The target is the chemotaxis protein CheE from Alphaproteobacteria, possibly a single domain of it.

Target sequence: MRRVYPKLRLHNTLRDPLGISVEQAVQRATSEMEAFSGEAFVVVDAAIAKLREMCAPGQGELDPSTVFDQAELVVDLAGLYTPPLCLAAQSLCNLAQKAMQSGSIDRGAVSVHVETLLLLRSMDGKESPTTRAIIDGLVAVVAKAR

Starting minibinder: MEEIKKLTFLDILFELFYKGNYSKEDIKEIKKDVYDVLMEEFGMSEETVIKFFKFFRARKKLEKIKN

A model of the two together, with the target as the first chain:
């Protein structure tokens, strides 16, 4: 692995006389990040649906590793766009991680997180005192989980 | 001529991260190098650089899922 190569390559590339300012590059980057959101949210919606399916009656034991993997998709793909949704998904990651360490997972706690993800997704991820209170409640649930 | 500028700043940065199969330890050092260049030499805010890393992680994750 070439540790020096990425920094040298980045420096040379950005100093290339392409005639674009740093401000222009950042503005175009922001536009590209916004255009990317559609693809990201297709995956986010699929991950939430999978989590909901896993919590459905008759599905058997929840696998904490699978819960973590799906929640992490939401964190990674929604994190740039919708902070409340990302925070709720991070709380679910933390819950799943505790469950992997303890060997058991609280299905009720997972289900509450999944319904919160669905709610926040329907609200288009807008921040409000209500969404902040909901997130604080999730964090408290995880703090009490075994 | 008009196609020379199709590659964007983000495409260049994403290619650097996407083509690398880096460990978590290597990622930390690469992030430090990128922070040094973008913030100190190009004057970008830390908030902006953090957004770039979130985007790179998201794009890399999406490409992995599709492949």
């Amino acid at each position: 692995m070439r540790r020096v190569y990425p920094k040298l390559r980045l420096h040379n590339t950005l100093r290339d006389p392409l005639g674009i300012s740093v401000e222009q590059a950042v503005q175009r980057a922001t536009s590209e990040m916004e255009a990317f959101s559609g693809e990201a949210f297709v995956v986010v919606d699929a991950a939430i649906a999978k989590l909901r399916e896993m919590c459905a009656p008759g599905q058997g034991e929840l696998d904490p590793s699978t819960v973590f993997d799906q929640a992490e998709l939401v964190v990674d793909l929604a994190g740039l766009y919708t902070p409340p949704l990302c925070l709720a998904a991070q709380s679910l990651c933390n819950l799943a991680q505790k469950a992997m360490q303890s060997g058991s997972i609280d299905r009720g706690a997972v289900s509450v997180h999944v319904e919160t993800l669905l709610l926040l997704r329907s609200m288009d991820g807008k921040e409000s005192p209500t969404t902040r209170a909901i997130i604080d409640g999730l964090v408290a649930v995880v703090a009490k989980a075994r | 001529m008009e196609e020379i500028k199709k590659l964007t700043f983000l495409d260049i940065l994403f290619e650097l991260f996407y083509k690398g199969n880096y460990s978590k330890e290597d990622i930390k050092e690469i992030k430090k190098d990128v922070y040094d260049v973008l913030m100190e030499e190009f004057g970008m805010s830390e908030e902006t650089v953090i957004k770039f890393f979130k985007f790179f992680r998201a794009r890399k994750k999406l490409e992995k899922i599709k492949n």

Every structure and binding outcome here is a computational prediction, not a measurement.

## Design 1: Asp33Glu/Phe55Tyr

The starting binder is the template. Its Asp33, in helix 2, rests on target Lys7, and Phe55, in helix 3, on target Met33, Phe36 and Leu80. The variant's affinity is estimated to be close to the template's. Glu33 only grazes the target and Tyr55 loses Leu80, but these conservative substitutions seem tolerated. Neither is kept.

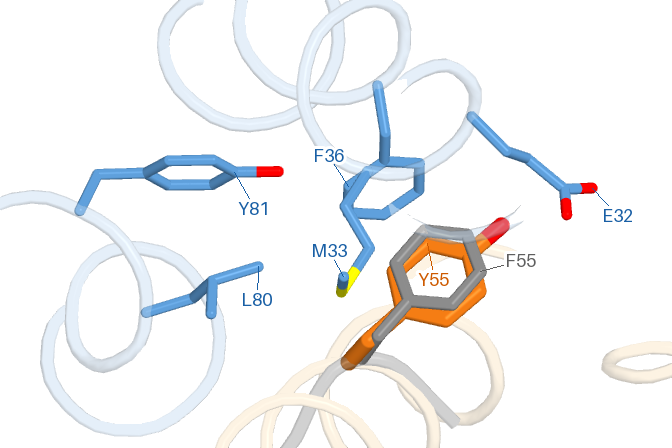
Phe55Tyr beside target Met33, Phe36 and Leu80, with the old side chain gray, the new one orange and target residues blue. These views use one predicted model apiece and draw its polar contacts as dashes; the text follows the consensus of the predictions, so the two can differ.

## Design 2: Glu3Arg/Ile30Leu/Ile65Leu

Glu3, in the N-terminal loop, has no steady contact; Ile30 (helix 2) touches target Pro6, and Ile65 (helix 3) target Leu73. With these substitutions, predicted binding is essentially unchanged. Arg3 finds no partner, Leu30 shifts to target Tyr5 and Leu65 adds target Val43. Exchanging hydrophobic isomers apparently matters little here, and the template stays.

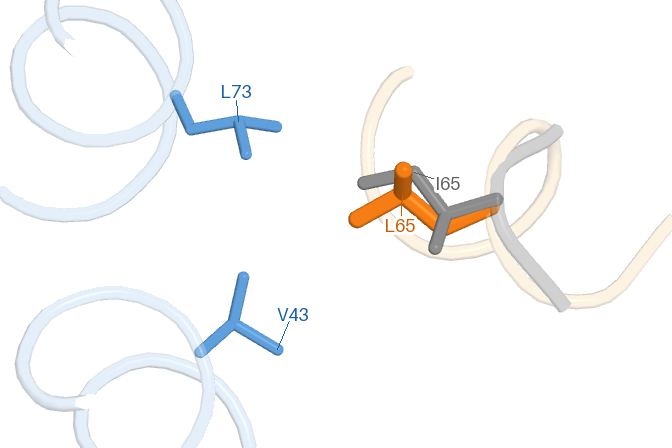
Ile65Leu beside target Val43 and Leu73.

## Design 3: Glu2Ile/Glu3Arg/Val34Ile

Neither glutamate holds the target steadily, while Val34 (helix 2) sits against target Leu10. The computed outcome, relative to the template, is a large gain, and this becomes the template.

Arg3 now lies along target Pro17, Gly19 and Ile20, hydrogen-bonding to the backbones of Asp16 and Gly19. Binder Ile4 pairs with the backbone of target Ile20, Ile2 brushes target Ser21 and Val22, and Ile34 keeps Leu10. Shedding negative charge may help the N-terminus settle beside Asp16, though Arg3 did not achieve this in design 2.

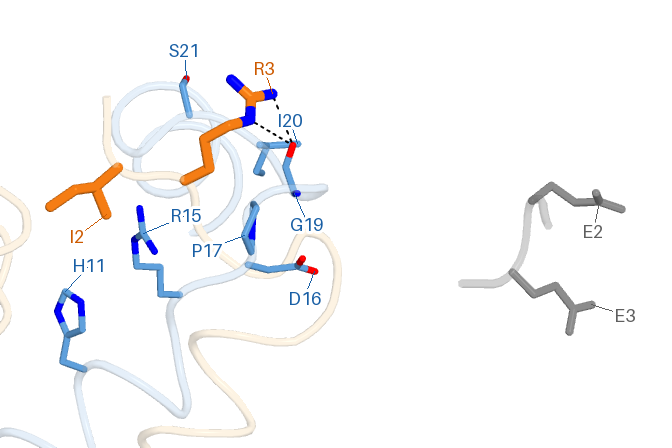
Glu3Arg and Glu2Ile near target Asp16, Pro17, Gly19, Ile20 and Ser21, with the binders superposed.

## Design 4: Lys5Tyr/Lys32Glu/Arg57Lys/Ala58Glu

Lys5 hydrogen-bonds to the backbone of target Thr13 and Leu14, and Lys32 lies near the like-charged target Lys7. In helix 3, Arg57 forms a salt bridge with target Asp76, and Ala58 meets target Phe36 and Leu77. Predicted binding after these substitutions: tentatively, much reduced. No reliable pose emerges, so contacts cannot explain the loss. Burying Glu58 against hydrophobic residues is one possible cause.

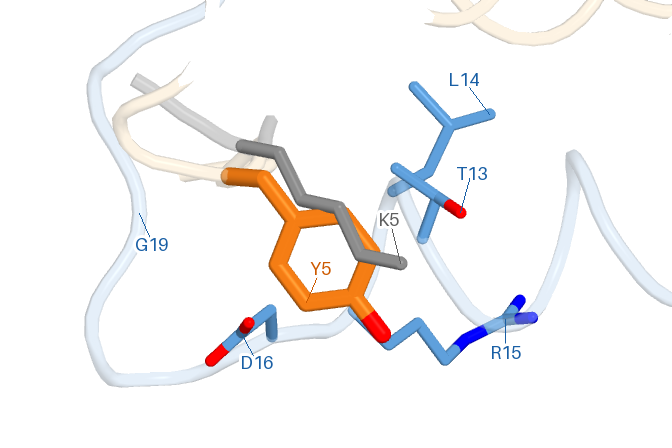
Lys5Tyr near target Thr13, Leu14 and Asp16.

## Design 5: Lys5Ser/Thr8Ser/Lys61Arg

Lys5 lies along target Thr13, Leu14 and Asp16, and Thr8 has no steady partner. Lys61 (helix 3) bridges to target Glu72 and Asp76 while covering Leu73 and Leu77. This variant vs. the template: stronger, by prediction.

Ser5 retains the backbone bond to Leu14, Ser8 hydrogen-bonds to target Glu32, and Arg61 preserves the lysine's contacts. The added bond may help, as may a guanidinium group suited to paired carboxylates. All three substitutions carry forward.

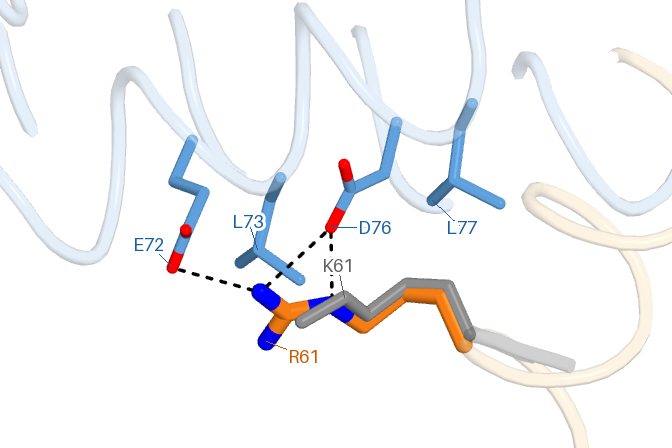
Lys61Arg beside target Glu72, Leu73, Asp76 and Leu77.

## Design 6: Ser5Thr/Leu10Ile/Asp33Ala/Ala58Asp

Ser5 bonds to target Leu14, and Leu10 (helix 1) rests on target Ala29 and Glu32. Asp33 bridges to target Arg3, and Ala58 touches target Leu77. Seemingly, the variant's predicted affinity is far lower than the template's. Thr5 and Ile10 keep their partners, but Ala33 forfeits the salt bridge and Asp58 presses a charge against target Phe36. Either could be costly.

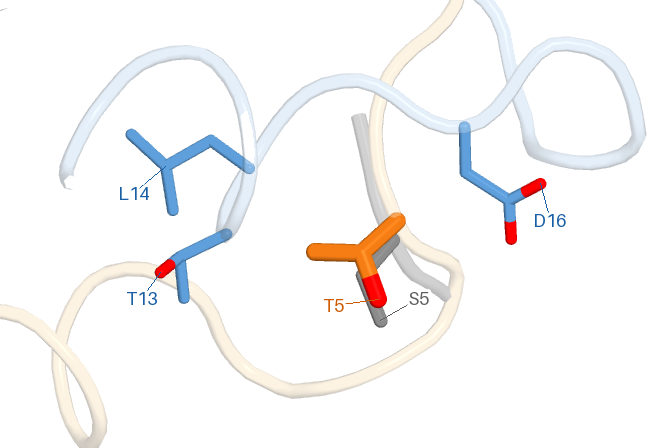
Ser5Thr near target Thr13, Leu14 and Asp16.

## Design 7: Phe9Asp/Ile34Val

Phe9 (helix 1) covers target Ala25 and Ala29, and Ile34 contacts target Leu10. Affinity is estimated to be far below the template's. Val34 still reaches Leu10, whereas Asp9 leaves the alanines and approaches the like-charged target Asp16. Lost hydrophobic cover and added repulsion make Asp9 the likelier cause.

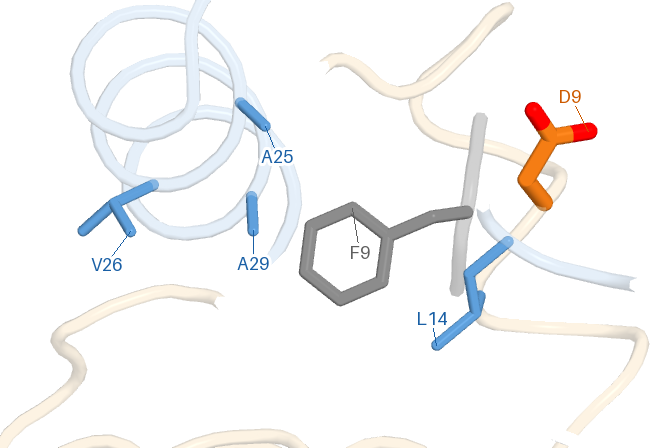
Phe9Asp near target Leu14, Ala25 and Ala29.

## Design 8: Tyr22Trp/Ile30Tyr/Arg61Leu

Loop residue Tyr22 has no steady contact, Ile30 touches target Val4, and Arg61 pairs with target Glu72 and Asp76. When these substitutions enter the template, modelled binding weakens. Trp22 stays unengaged and Tyr30 merely skims target Leu10. Leu61 keeps the packing but loses the salt bridges, suggesting that this site needs charge as well as bulk.

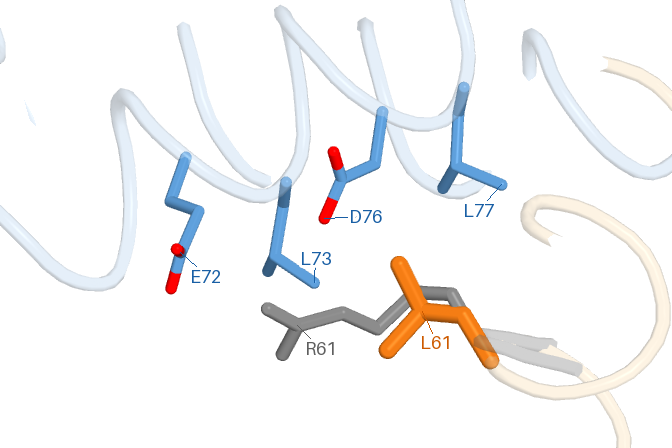
Arg61Leu beside target Glu72, Leu73, Asp76 and Leu77.

## Design 9: Leu16Asp/Val37Thr/Phe42Tyr/Ile65Tyr

Leu16 (helix 1) grazes target Leu10. In helix 2, Val37 contacts target Lys7, Leu10 and His11, and Phe42 target Leu14 and Val22. Ile65 meets target Leu73. The predicted outcome against the template is a large loss.

Asp16 gains a salt bridge to target Arg9, Tyr42 keeps its partners and Tyr65 adds target Val43, but Thr37 retains only Leu10. Polar groups on this largely hydrophobic face probably cost more than the bridge returns.

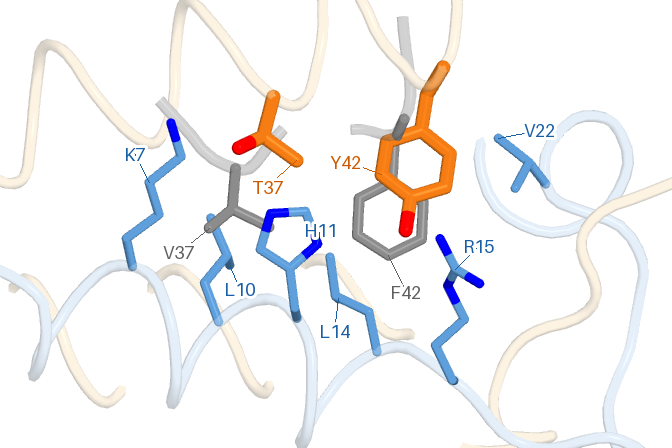
Phe42Tyr and Val37Thr near target Lys7, Leu10, His11, Leu14 and Val22.

## Design 10: Gly20Asn/Glu29Gln/Ile30Leu/Leu62Ile

Loop residue Gly20 makes no steady contact, Glu29 and Ile30 touch target Val4, and Leu62 (helix 3) lies on target Phe36 and Glu39. Predicted binding after these substitutions: improved, tentatively.

Ile62 additionally reaches target Val43 and Leu77. Asn20 stays free, Gln29 moves to target Met1 and Leu30 brushes target Tyr5. Fuller hydrophobic packing at position 62 is a plausible, though not isolated, explanation. This is the new template.

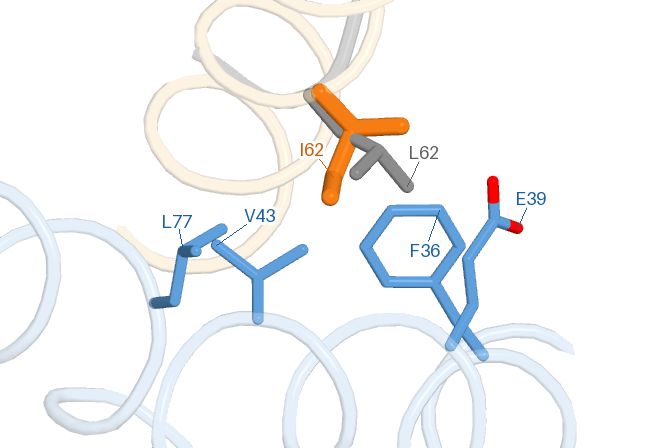
Leu62Ile beside target Phe36, Glu39, Val43 and Leu77.

## Design 11: Leu13Met/Glu41Leu/Met44Val/Arg61Asn

Leu13 (helix 1) contacts target Leu14, Glu41 (helix 2) target His11, and loop residue Met44 target Val22 and Val26. Arg61 bridges target Glu72 and Asp76. This variant vs. the template: predicted to be much weaker.

Leu41 keeps His11, but Met13 hardly reaches Leu14, Val44 loses Val22, and Asn61 offers only a hydrogen bond to Asp76. The interface appears to thin in several places at once.

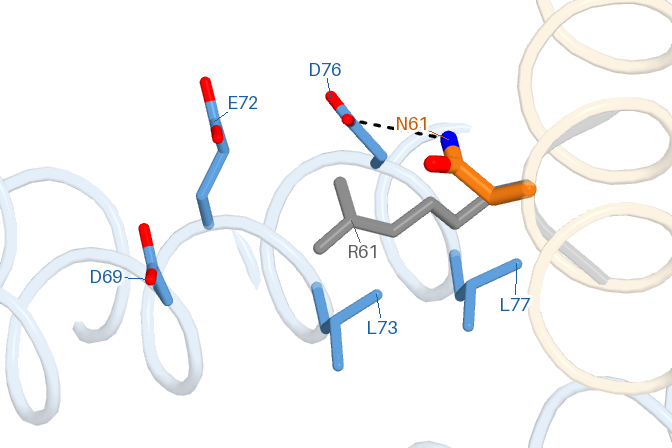
Arg61Asn near target Glu72, Leu73, Asp76 and Leu77.

## Design 12: Leu30Phe/Phe52Met

Leu30 just brushes target Tyr5, while Phe52 (helix 3) lies on target Ala29 and Met33. Seemingly, computed affinity is higher than the template's, and both substitutions carry forward.

Phe30 settles against Tyr5, while Met52 only skims Met33. Elsewhere, binder Ile2 gains target Arg15, and Ile4 trades target Ala25 for Leu14 and Ile20. Aromatic packing may help, or the flexible methionine may let the binder seat better.

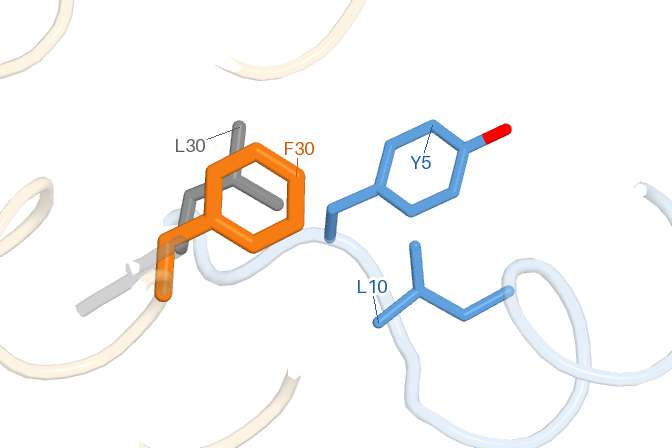
Leu30Phe near target Tyr5 and Leu10.

## Design 13: Arg3Gln/Leu38Asn/Met52Ile/Ala58Gly

Arg3 follows the target loop from Asp16 to Ile20. Leu38 (helix 2) and Met52 lightly touch target Leu14 and Met33, respectively, and Ala58 meets target Leu77. The variant's affinity is estimated to be far lower than the template's. Its pose is too uncertain for contacts to explain why. Asn38 and Gly58 could destabilize the binder's own helices.

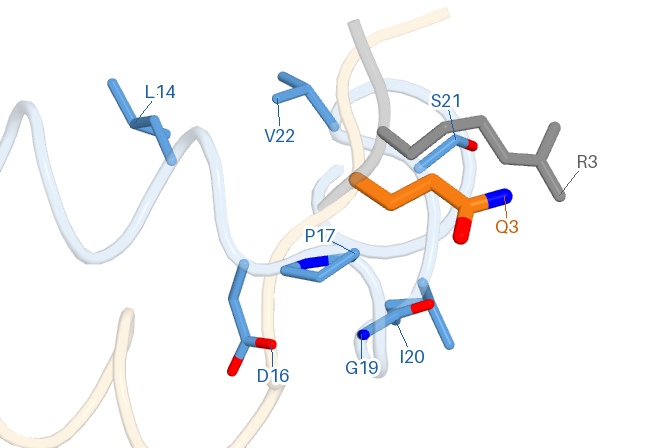
Arg3Gln near target Asp16, Pro17, Gly19 and Ile20.

## Design 14: Arg3His/Leu10Met/Ile34Trp

Arg3 hydrogen-bonds to the backbone of target Gly19, Leu10 contacts target Ala29 and Glu32, and Ile34 target Leu10. With these substitutions, predicted binding is greatly weakened.

Met10 and Trp34 keep their partners. His3 stays on the loop without the Gly19 bond, and binder Ile4 slips off target Leu14 and Ile20. Lost charge at position 3 or crowding by tryptophan may be responsible.

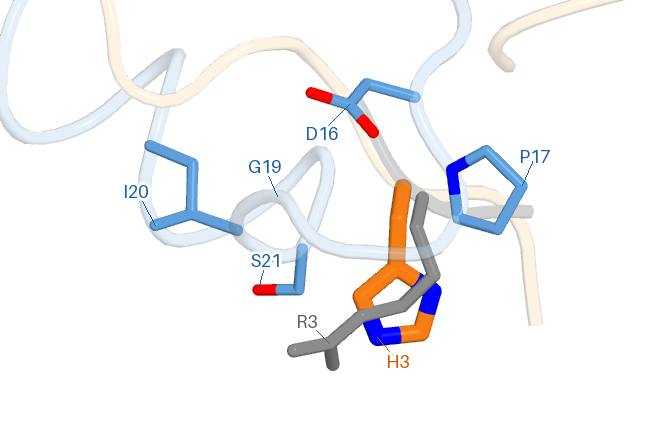
Arg3His beside target Asp16, Pro17, Gly19 and Ile20.

## Design 15: Asp33Pro/Met44Ile/Lys54Ile/Phe55Tyr

Asp33 touches target Lys7, and Met44 target Val22 and Val26. Lys54 and Phe55 share target Leu80 along helix 3. The modelled outcome against the template is a large loss. These contacts survive, except that Tyr55 leaves Leu80, as it did without apparent cost in design 1. Proline straining helix 2 is a more plausible cause, though the contacts do not show it.

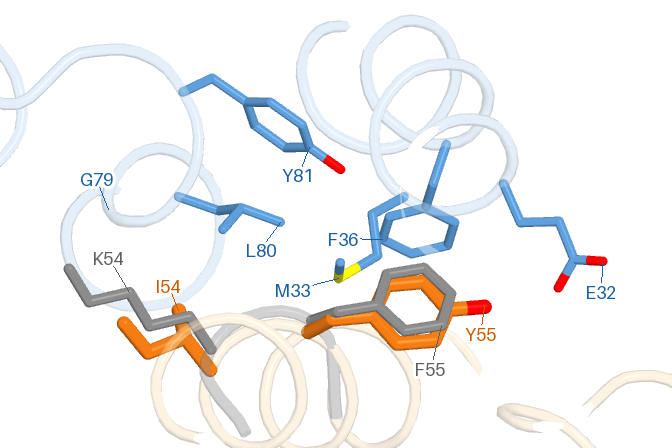
Phe55Tyr and Lys54Ile near target Met33, Phe36 and Leu80.

## Design 16: Arg3Lys/Phe30Leu

Arg3 lines the target loop around Gly19, and Phe30 rests on target Tyr5. Predicted binding after these substitutions: unchanged, tentatively. The template stays.

Lys3 keeps the loop packing and Asp16 backbone bond but not the Gly19 bond, so a long, positive side chain may matter more than that bond. Leu30 moves to target Leu10. The ring seems dispensable, hinting that Met52 contributed in design 12.

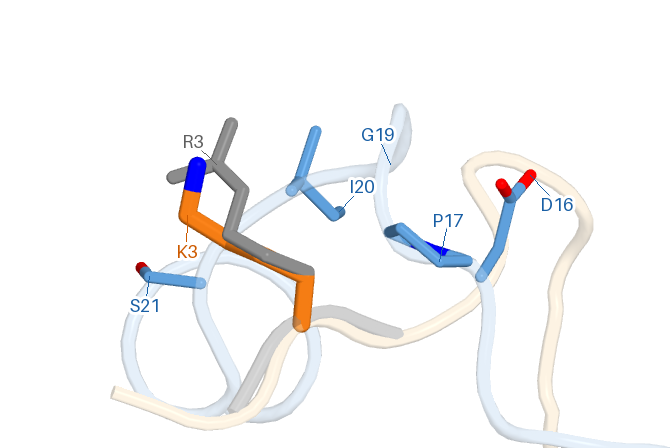
Arg3Lys beside target Asp16, Pro17, Gly19 and Ile20.

## Design 17: Ile4Val/Lys6Arg/Tyr22Trp/Leu38Lys

Ile4 nestles among target Leu14, Ile20 and Val22, and Lys6 touches target Gly19. Tyr22 and Leu38 graze target Tyr5 and Leu14, respectively. This variant vs. the template: far weaker, by prediction. With no dependable pose, the cause is open. Val4 may underfill its site, or Lys38 may bring charge into a hydrophobic region.

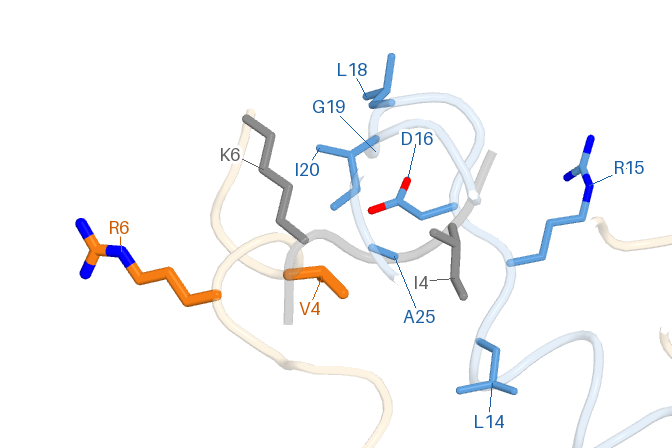
Ile4Val and Lys6Arg near target Leu14, Gly19 and Ile20, with the binders superposed.

## Design 18: Arg3Gln/Phe42Tyr

Arg3 lies on target Pro17, Gly19 and Ile20, and Phe42 among target His11, Leu14, Arg15 and Val22. Seemingly, predicted affinity falls far below the template's.

Gln3 keeps only the backbone bond to target Asp16. Tyr42 hydrogen-bonds to His11 but loses Arg15. Weaker loop packing and a partly buried hydroxyl are both plausible causes; each substitution appeared in an earlier large loss, but never alone.

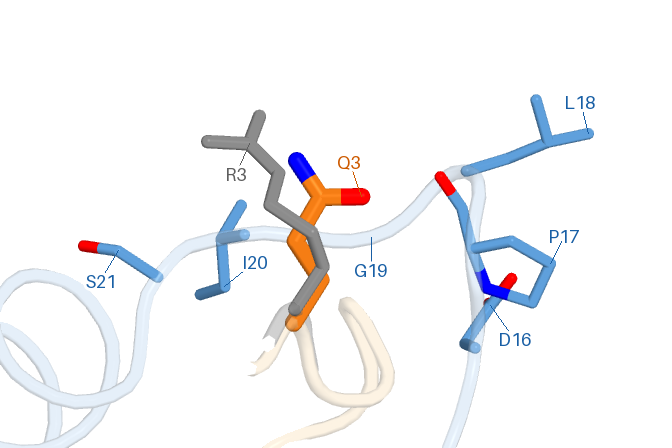
Arg3Gln near target Asp16, Pro17, Gly19 and Ile20.

## Design 19: Ile4Tyr/Leu10Val/Asp36Asn/Arg61Tyr

Ile4 contacts target Leu14, Ile20 and Val22, and Leu10 target Ala29 and Glu32. Asp36 (helix 2) bridges to target Lys7, and Arg61 to target Glu72 and Asp76. Affinity is estimated to be far lower than the template's.

Tyr4 keeps its backbone pairing, but Val10 scarcely reaches Glu32, Asn36 disengages and Tyr61 touches only target Leu73. Losing salt bridges on two helices probably accounts for much of the drop.

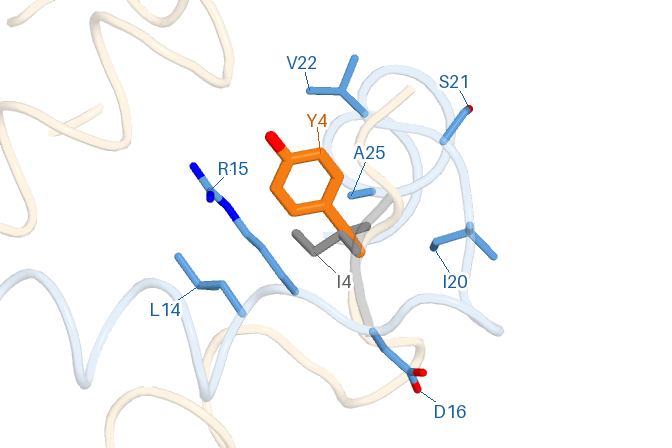
Ile4Tyr near target Leu14, Arg15, Ile20 and Val22.

## What the target wants

The best overall is design 12, which has a confidently modelled interface and is predicted to bind far better than the start.

Final sequence: MIRISKLSFLDILFELFYKNNYSKEDIKQFKKDIYDVLMEEFGMSEETVIKMFKFFRARKRIEKIKN

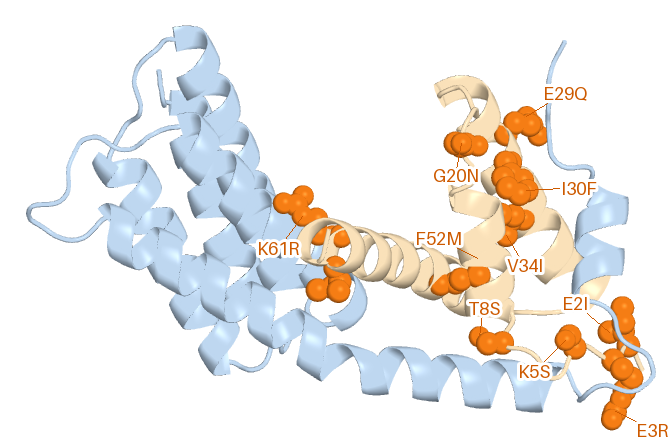
The final complex, with the target pale blue, the binder pale orange and side chains that differ from the start as orange spheres.

Since substitutions came in groups, single-position preferences remain inferences. The predictions favor an N-terminus that pairs with the target backbone at Leu14, Asp16 and Ile20, with isoleucines at binder positions 2 and 4 and arginine or lysine at 3.

They also favor broad hydrophobic cover. Binder Phe9 and Leu10 sit over target Ala25 and Ala29, while binder Ile34, Val37, Phe42 and Met44 cover target Leu10, Leu14, Val22 and Val26. Binder Phe55, a small Ala58 and Ile62 face the patch of target Met33, Phe36 and Leu77. Position 30 accepts leucine or phenylalanine.

Complementary charges complete the interface: binder Asp36 against target Lys7, binder Arg57 and Arg61 against target Asp76 and Glu72, and binder Lys66 against target Glu39.

The predictions argue against acidic residues at binder positions 9 and 58, uncharged ones at 3 and 61, hydroxyls at 37 and 42, replacing Leu10, and putting proline or glycine within the helices.